# A minibinder against a bacterial response regulator

The target is a bacterial response regulator, or one domain of it.

Target sequence: MSDTKARLLLVDDEESFRTTLGKRLTERQYDVKSVGSGMEALDLLATTPIDVVILDIRMPGLSGIETLAEIRAKHLGVEVVLLTGHGDVPSAVEGMRLGAFDYLMKPYEIEGLLAKIEEAHAVKKEREERLRKAEERAQLDRLEKSMRF

Starting binder, 73 residues: SKFRPRKGPLTNETEYKMIAAGRRLKKALRELGLDEEIPAAQVEFYDTAPQIPEEEIDDLADDMIERAREALQ

A model of the two together, with the target as the first chain:
């Protein structure tokens, strides 16, 4: 974990975009999975560890906003970076309200996306470390109390 | 509320300002160790900001940050 890249899930209904971005992220050594719909994303998240979801807002069926809401309700440890269409600022605002980590408006520079991915991953790792230390402290406290009896 | 009501529709420029201020609020709460409060703060901020004048959006974020600091005392 300490020496691994973020585990990524790319969610976008446009296959050519999904394939192109997936290749660019894989070239940068990320562990990348990709799906074409919000429902497929939720199915994969139920069984596969993911650190950061890159989520296109505009999709048929379960929308990106609806998918984000489900991720935040069911997968609290997963951070979501939204991709929004040019000029679709209202969707970005709604996504931020629902707890997305951040957003990027298309078109974007790949370096900007990488920066958001790394920021989201760092926040996730920091939260996990705090939780691990709190559990270790609670176990030590329980052990110390049992040793006194 | 201590903020004036907005008149007229939101513009893209106002929405960009809302997001910038919301990012600043989230960062401040994280730096204060209030990560668990961030979801509720985001709901409050993004529900309120569209209803006030653009020039007061940063003041809303500042007010929410100050309230969070006071709660830690």
């Amino acid at each position: 974990m300490s020496d691994t890249k973020a585990r990524l899930l790319l969610v976008d209904d446009e296959e050519s975009f999904r394939t192109t971005l997936g290749k660019r992220l894989t070239e940068r050594q990320y562990d990348v999975k990709s799906v074409g719909s919000g429902m497929e994303a939720l199915d994969l998240l139920a069984t596969t560890p993911i650190d950061v979801v890159i989520l296109d807002i505009r999709m048929p069926g379960l929308s990106g906003i609806e998918t984000l809401a489900e991720i935040r309700a069911k997968h609290l440890g997963v951070e979501v970076v939204l991709l929004t269409g040019h000029g679709d600022v209202p969707s970005a605002v709604e996504g931020m309200r629902l707890g997305a980590f951040d957003y990027l408006m298309k078109p974007y520079e790949i370096e900007g996306l990488l920066a958001k991915i790394e920021e989201a991953h760092a926040v996730k790792k920091e939260r996990e470390e705090r939780l691990r230390k709190a559990e270790e402290r609670a176990q030590l406290d329980r052990l110390e109390k049992s040793m006194r009896f | 509320s201590k903020f004036r009501p907005r008149k007229g529709p939101l513009t893209n420029e106002t929405e960009y300002k809302m997001i910038a201020a919301g990012r600043r609020l989230k960062k401040a709460l994280r730096e204060l160790g209030l990560d668990e409060e961030i979801p509720a703060a985001q709901v409050e901020f993004y529900d309120t900001a569209p209803q006030i004048p653009e020039e007061e959006i940063d003041d809303l974020a500042d007010d929410m940050i100050e309230r969070a600091r006071e709660a830690l005392q």

The site combines a largely hydrophobic helical patch (Val89, Pro90, Ala92, Val93, Met96), an adjoining loop and strand (Ala100 to Met105), and charged residues including Arg97 and Arg130. The binder meets it with helices 1 and 2. All structures and outcomes here are computed, with a model's rating of the interface standing in for an assay. Mutations are always in the binder, and each design is built on and compared with the best so far, called the working design.

## The two contact helices

What does p.Gln42Ala do in helix 2? Predicted binding is greatly improved, and this becomes the working design. Gln42 grazes the target's Met96, Arg97, Gly99 and Ala100, whereas alanine brushes only the first two. The binder's Tyr46 also replaces its Met18 against target Val93. Removing a longer polar side chain may let helix 2 settle more snugly.

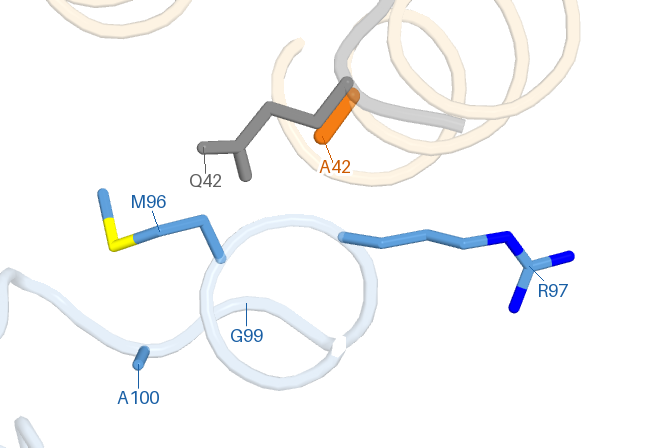
The p.Gln42Ala mutation near target Met96, Arg97, Gly99 and Ala100, with the old side chain gray, the new one orange and target residues blue. Throughout, dashed lines are the polar contacts of just the one model drawn; the description keeps to bonds found in a majority of the models.

How does p.Glu15Asp/p.Glu36Asp fare? It is predicted to be deleterious. Shortened to aspartate, binder residue 15 keeps target Val89 and Val93 but no longer reaches Pro90, and residue 36 loses its salt bridge to target Arg130. Binder Met18 returns to Val93. Lost reach could explain the decline, though the two mutations cannot be separated.

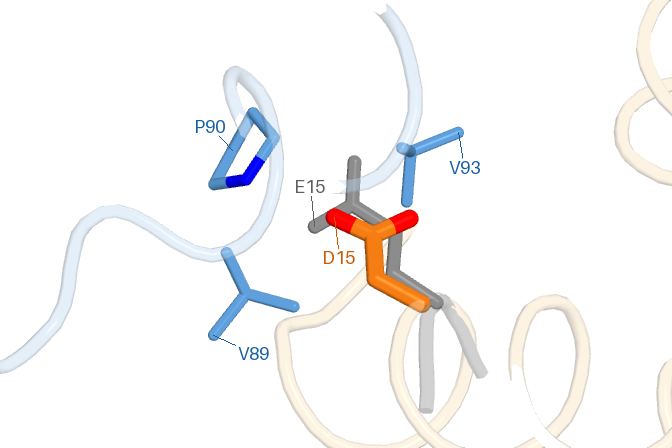
The p.Glu15Asp mutation with target Val89, Pro90 and Val93.

What follows from p.Arg30Glu/p.Asp47Asn? Predicted binding is sharply reduced. In the working design, Arg30 rests against target Val123 and Asp47 pairs with target Arg97. Reversing one charge and removing the other leaves the model unable to place the binder reliably, so there are no new contacts to interpret.

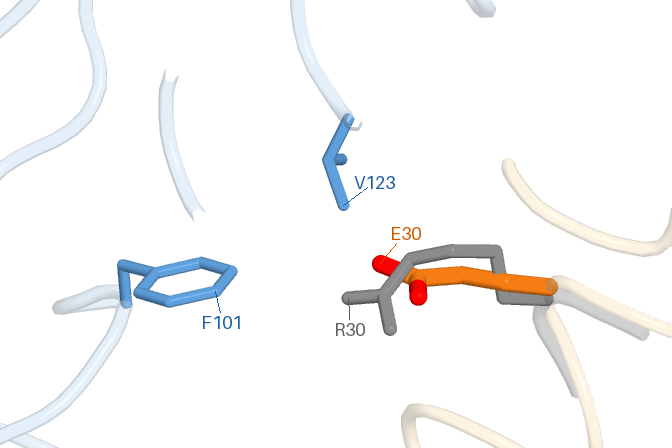
The p.Arg30Glu mutation with target Phe101 and Val123.

## Helix 1 and its surroundings

Does p.Tyr16Val make a difference? It is predicted to be neutral. Tyrosine lies against target Val89 and Met105, while the smaller valine keeps only Val89. Binder Asn12 gains a hydrogen bond to the backbone of target Gly87, which may compensate. An aromatic ring seems optional at position 16.

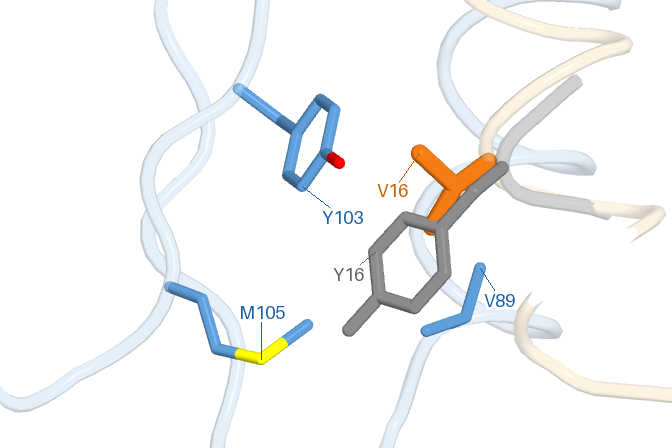
The p.Tyr16Val mutation with target Val89, Tyr103 and Met105.

How does p.Lys26Ala/p.Tyr46Trp compare? It underperforms badly in silico. Lys26 donates hydrogen bonds to the backbone of target Ala100 and Phe101, and Tyr46 covers target Val93, Met96 and Arg97. Alanine's side chain cannot make those bonds, and tryptophan may be too bulky, but no dependable model of the complex emerges to support either explanation.

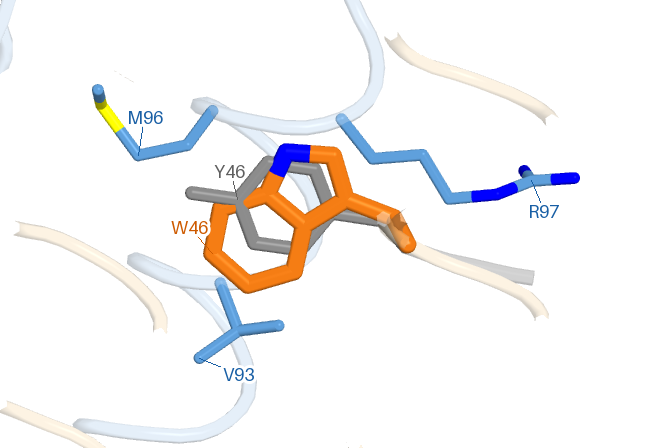
The p.Tyr46Trp mutation with target Val93, Met96 and Arg97.

What is the effect of p.Asn12Asp? It is predicted to diminish binding. Asparagine sits against target Val89, which aspartate only skims. The two are nearly the same size, so the likely cost is a negative charge beside a hydrophobic surface.

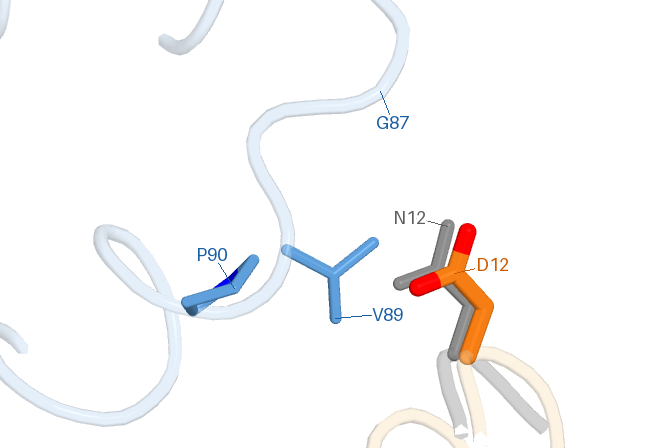
The p.Asn12Asp mutation with target Gly87, Val89 and Pro90.

What happens with p.Glu15Phe/p.Glu36Arg? Predicted binding is essentially unchanged. Phe15 covers the same target residues as glutamate, Val89, Pro90 and Val93, while Arg36 gives up the salt bridge to target Arg130. Either a gain offsets a loss, or neither mutation matters much.

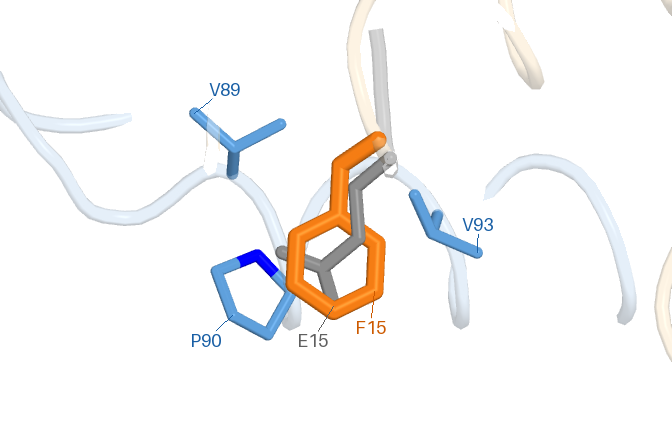
The p.Glu15Phe mutation with target Val89, Pro90 and Val93.

Where does p.Glu15Met/p.Tyr16Phe lead? The pair is predicted to boost binding and joins Ala42 in the working design. The partners stay the same: target Val89, Pro90 and Val93 for residue 15, and Val89 and Met105 for residue 16. Shedding a charge and a hydroxyl plausibly suits this oily patch, although neither mutation can be credited alone.

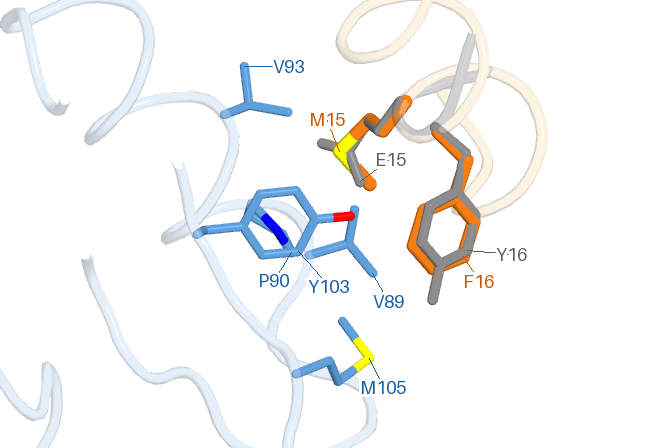
The p.Glu15Met/p.Tyr16Phe mutations with target Val89, Pro90, Val93, Tyr103 and Met105.

## The junction of the helices and nearby contacts

What does p.Glu37Pro do early in helix 2? It underperforms in silico. Glu37 has no lasting partner, whereas Pro37 meets target Leu76 and Arg127 and hydrogen-bonds through its backbone to Arg72. Binder Ile38 also reaches Arg72, but Lys26 loses its bond to target Phe101. The rigid proline may shift the binder into a poorer fit despite the added contacts.

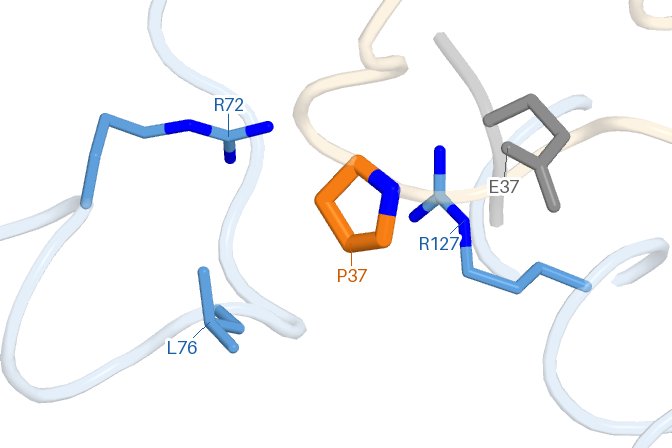
The p.Glu37Pro mutation with target Arg72, Leu76 and Arg127, the old binder superimposed on the new pose.

How does p.Arg30Val fare near the end of helix 1? Predicted binding is reduced. Arginine lies against target Val123, while valine loses that contact and merely brushes Arg130. Binder Arg23 adds packing against target Asp102. Position 30 probably needs a long side chain, and arginine's hydrocarbon stem can supply nonpolar contact.

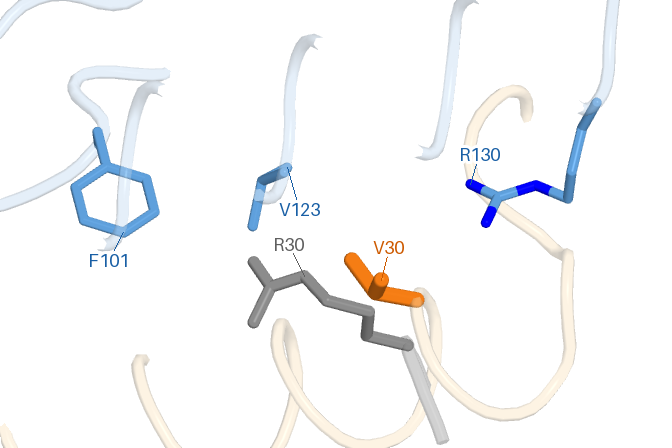
The p.Arg30Val mutation with target Phe101, Val123 and Arg130.

What about p.Asp35Glu/p.Glu37Pro? This design is predicted to be deleterious. Glu35 preserves aspartate's salt bridge to target Arg130 and adds contact with Arg127. Pro37 again engages target Arg72 and Leu76, while binder Tyr46 slips off target Val93. Since proline alone is unfavorable, the glutamate need not be at fault.

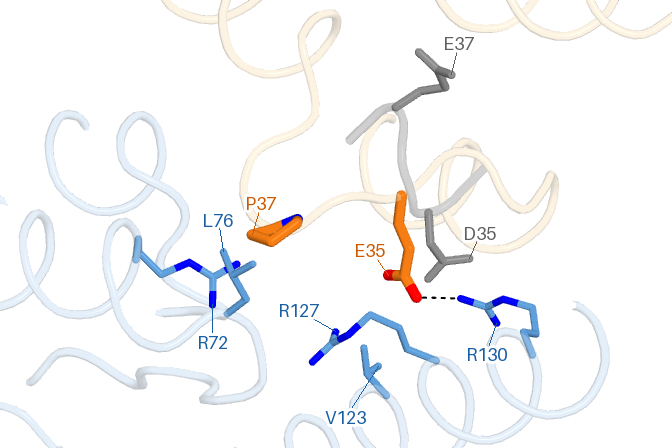
The p.Asp35Glu/p.Glu37Pro mutations with target Arg72, Leu76, Val123, Arg127 and Arg130.

What is the result of p.Glu37Pro/p.Ile38Glu? It is predicted to diminish binding. Neither original residue holds the target steadily, nor does Pro37 here, but Glu38 forms a salt bridge with target Arg72. Binder Lys26 switches from the backbone of target Phe101 to that of Met96, and Tyr46 leaves Val93. A new peripheral bridge apparently cannot offset the rearrangement.

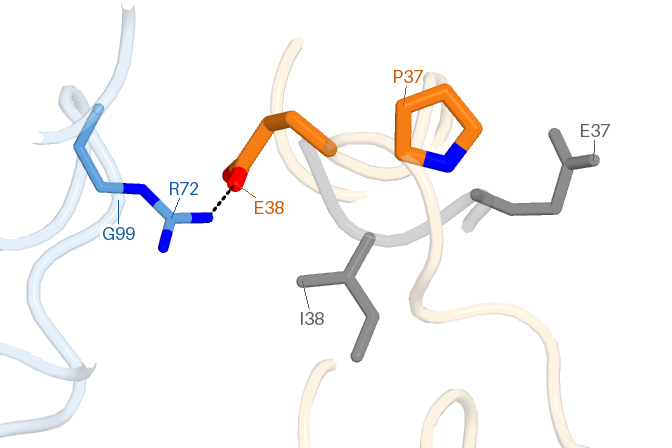
The p.Glu37Pro/p.Ile38Glu mutations with target Arg72 and Gly99, the old binder superimposed on the new pose.

How does p.Met15Tyr/p.Asp35Val perform? Predicted binding is reduced. Tyr15 keeps methionine's contacts with target Val89, Pro90 and Val93. Val35 still touches target Arg130 but cannot form aspartate's salt bridge. That loss is the more visible suspect, though a hydroxyl on the hydrophobic patch could also contribute.

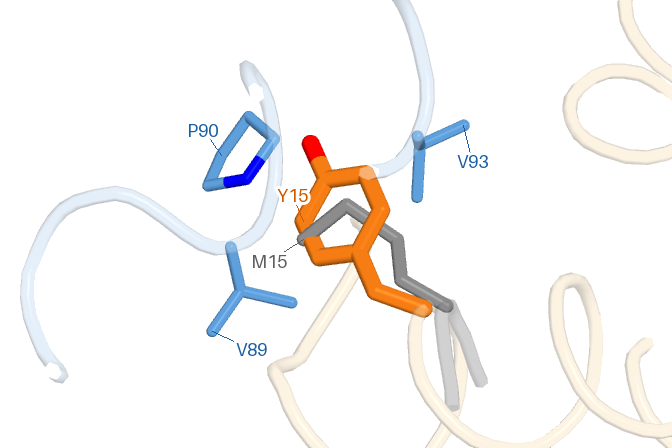
The p.Met15Tyr mutation with target Val89, Pro90 and Val93.

## Around the target's Met96 and Arg97

What comes of p.Arg23Lys/p.Asp47Ala? The combination is predicted to be neutral. Like arginine, Lys23 bridges to target Asp102 while lying near the like-charged Lys116, and it adds packing against Met96 and Asp102. Ala47 loses the salt bridge to target Arg97, and binder Lys26 releases target Phe101. The Arg97 bridge therefore seems dispensable, at least alongside Lys23.

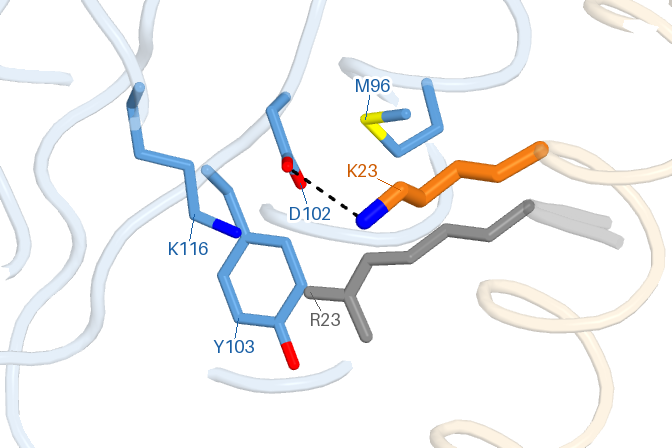
The p.Arg23Lys mutation with target Met96, Asp102, Tyr103 and Lys116.

What does p.Ile38Glu do by itself? Predicted binding is about the same. Neither side chain makes stable contact with the target, so the earlier bridge to target Arg72 may depend on Pro37. Binder Lys26 again loses its bond to target Phe101, suggesting that this loss alone does not explain the proline results.

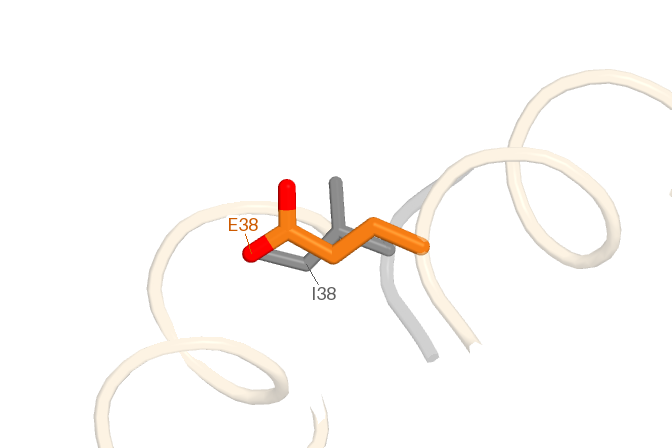
The p.Ile38Glu mutation, with no target residue close enough to draw.

How does p.Val43Ala/p.Asp47Leu compare? It is predicted to be strongly deleterious. Binder residue 43 only grazes target Arg97 before and after, and Leu47 trades the salt bridge for a glancing touch. Because that bridge was just lost without penalty, the contacts do not explain so large a drop. Leucine may sit poorly beside the charge, or Val43 may support the binder's fold.

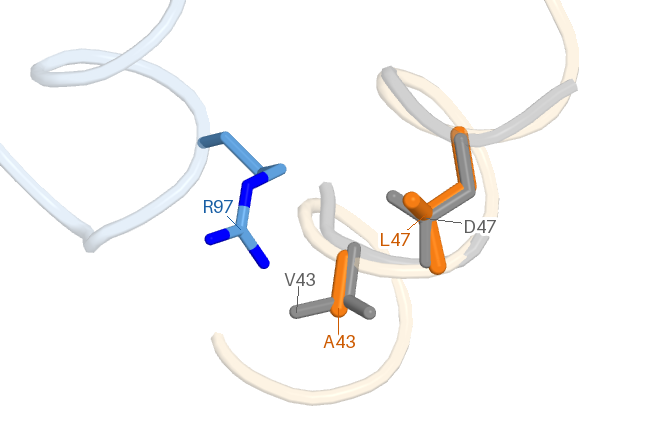
The p.Val43Ala/p.Asp47Leu mutations with target Arg97.

What is the effect of p.Tyr46Leu? Predicted binding is greatly reduced. Tyrosine spans target Val93, Met96 and Arg97, but leucine misses Val93. Binder Val43 gains contact with Arg97, and Lys26 lets go of target Phe101. This single mutation suggests that hydrophobicity is not enough here, and that tyrosine's particular size and shape matter.

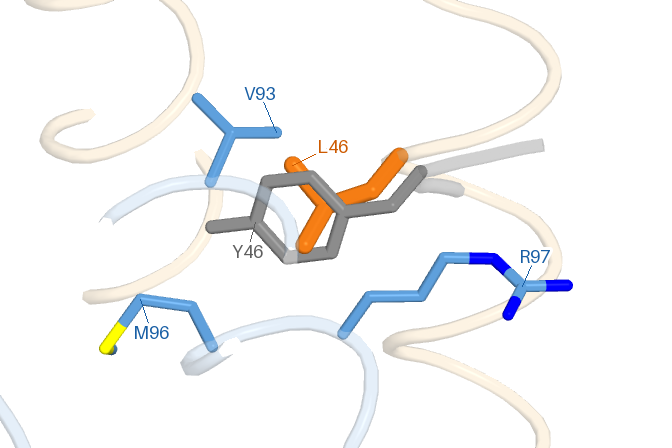
The p.Tyr46Leu mutation with target Val93, Met96 and Arg97.

How does p.Ile19Leu/p.Tyr46Pro fare? It underperforms severely in silico. Ile19 normally nestles against target Ala92, Val93 and Tyr103, and Tyr46 against Val93, Met96 and Arg97, but the mutant cannot be positioned with confidence. Proline removes the ring and probably distorts helix 2, so little can be inferred about Leu19.

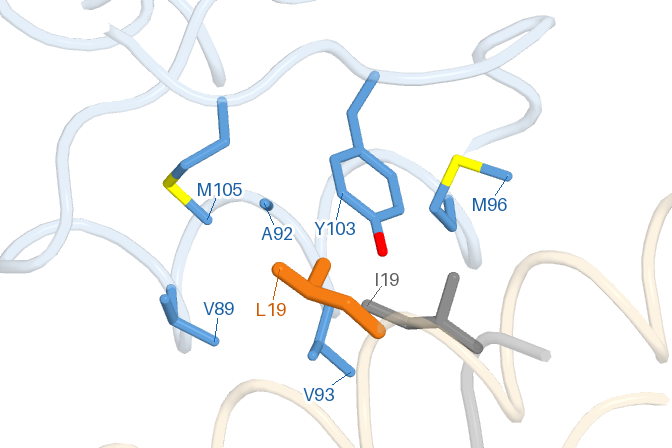
The p.Ile19Leu mutation with target Val89, Ala92, Val93, Met96, Tyr103 and Met105.

What follows from p.Asp35Gly/p.Tyr46Val? The pair is predicted to diminish binding greatly. Gly35 loses the salt bridge to target Arg130, while Val46 still touches all of tyrosine's partners. Binder Arg23, Arg30 and Val43 gain packing on target Asp102, Phe101 and Arg97, respectively. Valine probably covers less surface than the ring, but either mutation could drive the decline.

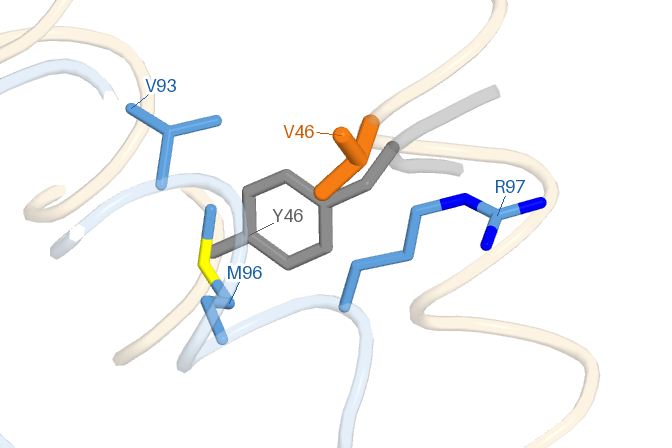
The p.Tyr46Val mutation with target Val93, Met96 and Arg97.

## The whole interface

The best design carries p.Glu15Met/p.Tyr16Phe/p.Gln42Ala. It far outperforms the starting binder in silico, with a confidently modelled interface.

Final sequence: SKFRPRKGPLTNETMFKMIAAGRRLKKALRELGLDEEIPAAAVEFYDTAPQIPEEEIDDLADDMIERAREALQ

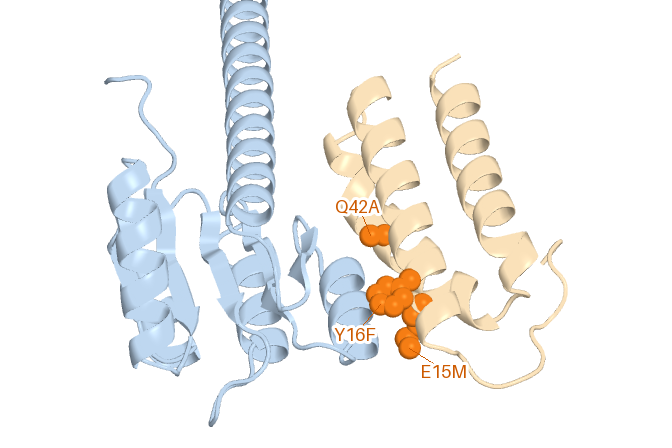
The final complex, with the target pale blue, the binder pale orange and side chains that differ from the start as orange spheres.

The predictions favor nonpolar coverage of the target's patch from Val89 to Met96. Binder Met15 and Phe16 supply this together, alongside Ile19, which is never varied alone. In helix 2, they favor a small alanine at 42 and tyrosine at 46, where every design with a replacement fares far worse.

Around this core, the predictions favor neutral Asn12 by target Val89, long Arg30 against Val123 and, less certainly, an acid at 35 facing Arg130. Either arginine or lysine at 23 can pair with target Asp102. The bonds made by binder Lys26 and Asp47 can be lost without a predicted penalty, though that does not make every substitution safe.

The predictions argue against aspartate at 12, valine at 30, proline at 37, leucine at 46 and the pairing of Ala43 with Leu47. They reward a close fit on the central patch more than extra contacts at its edge.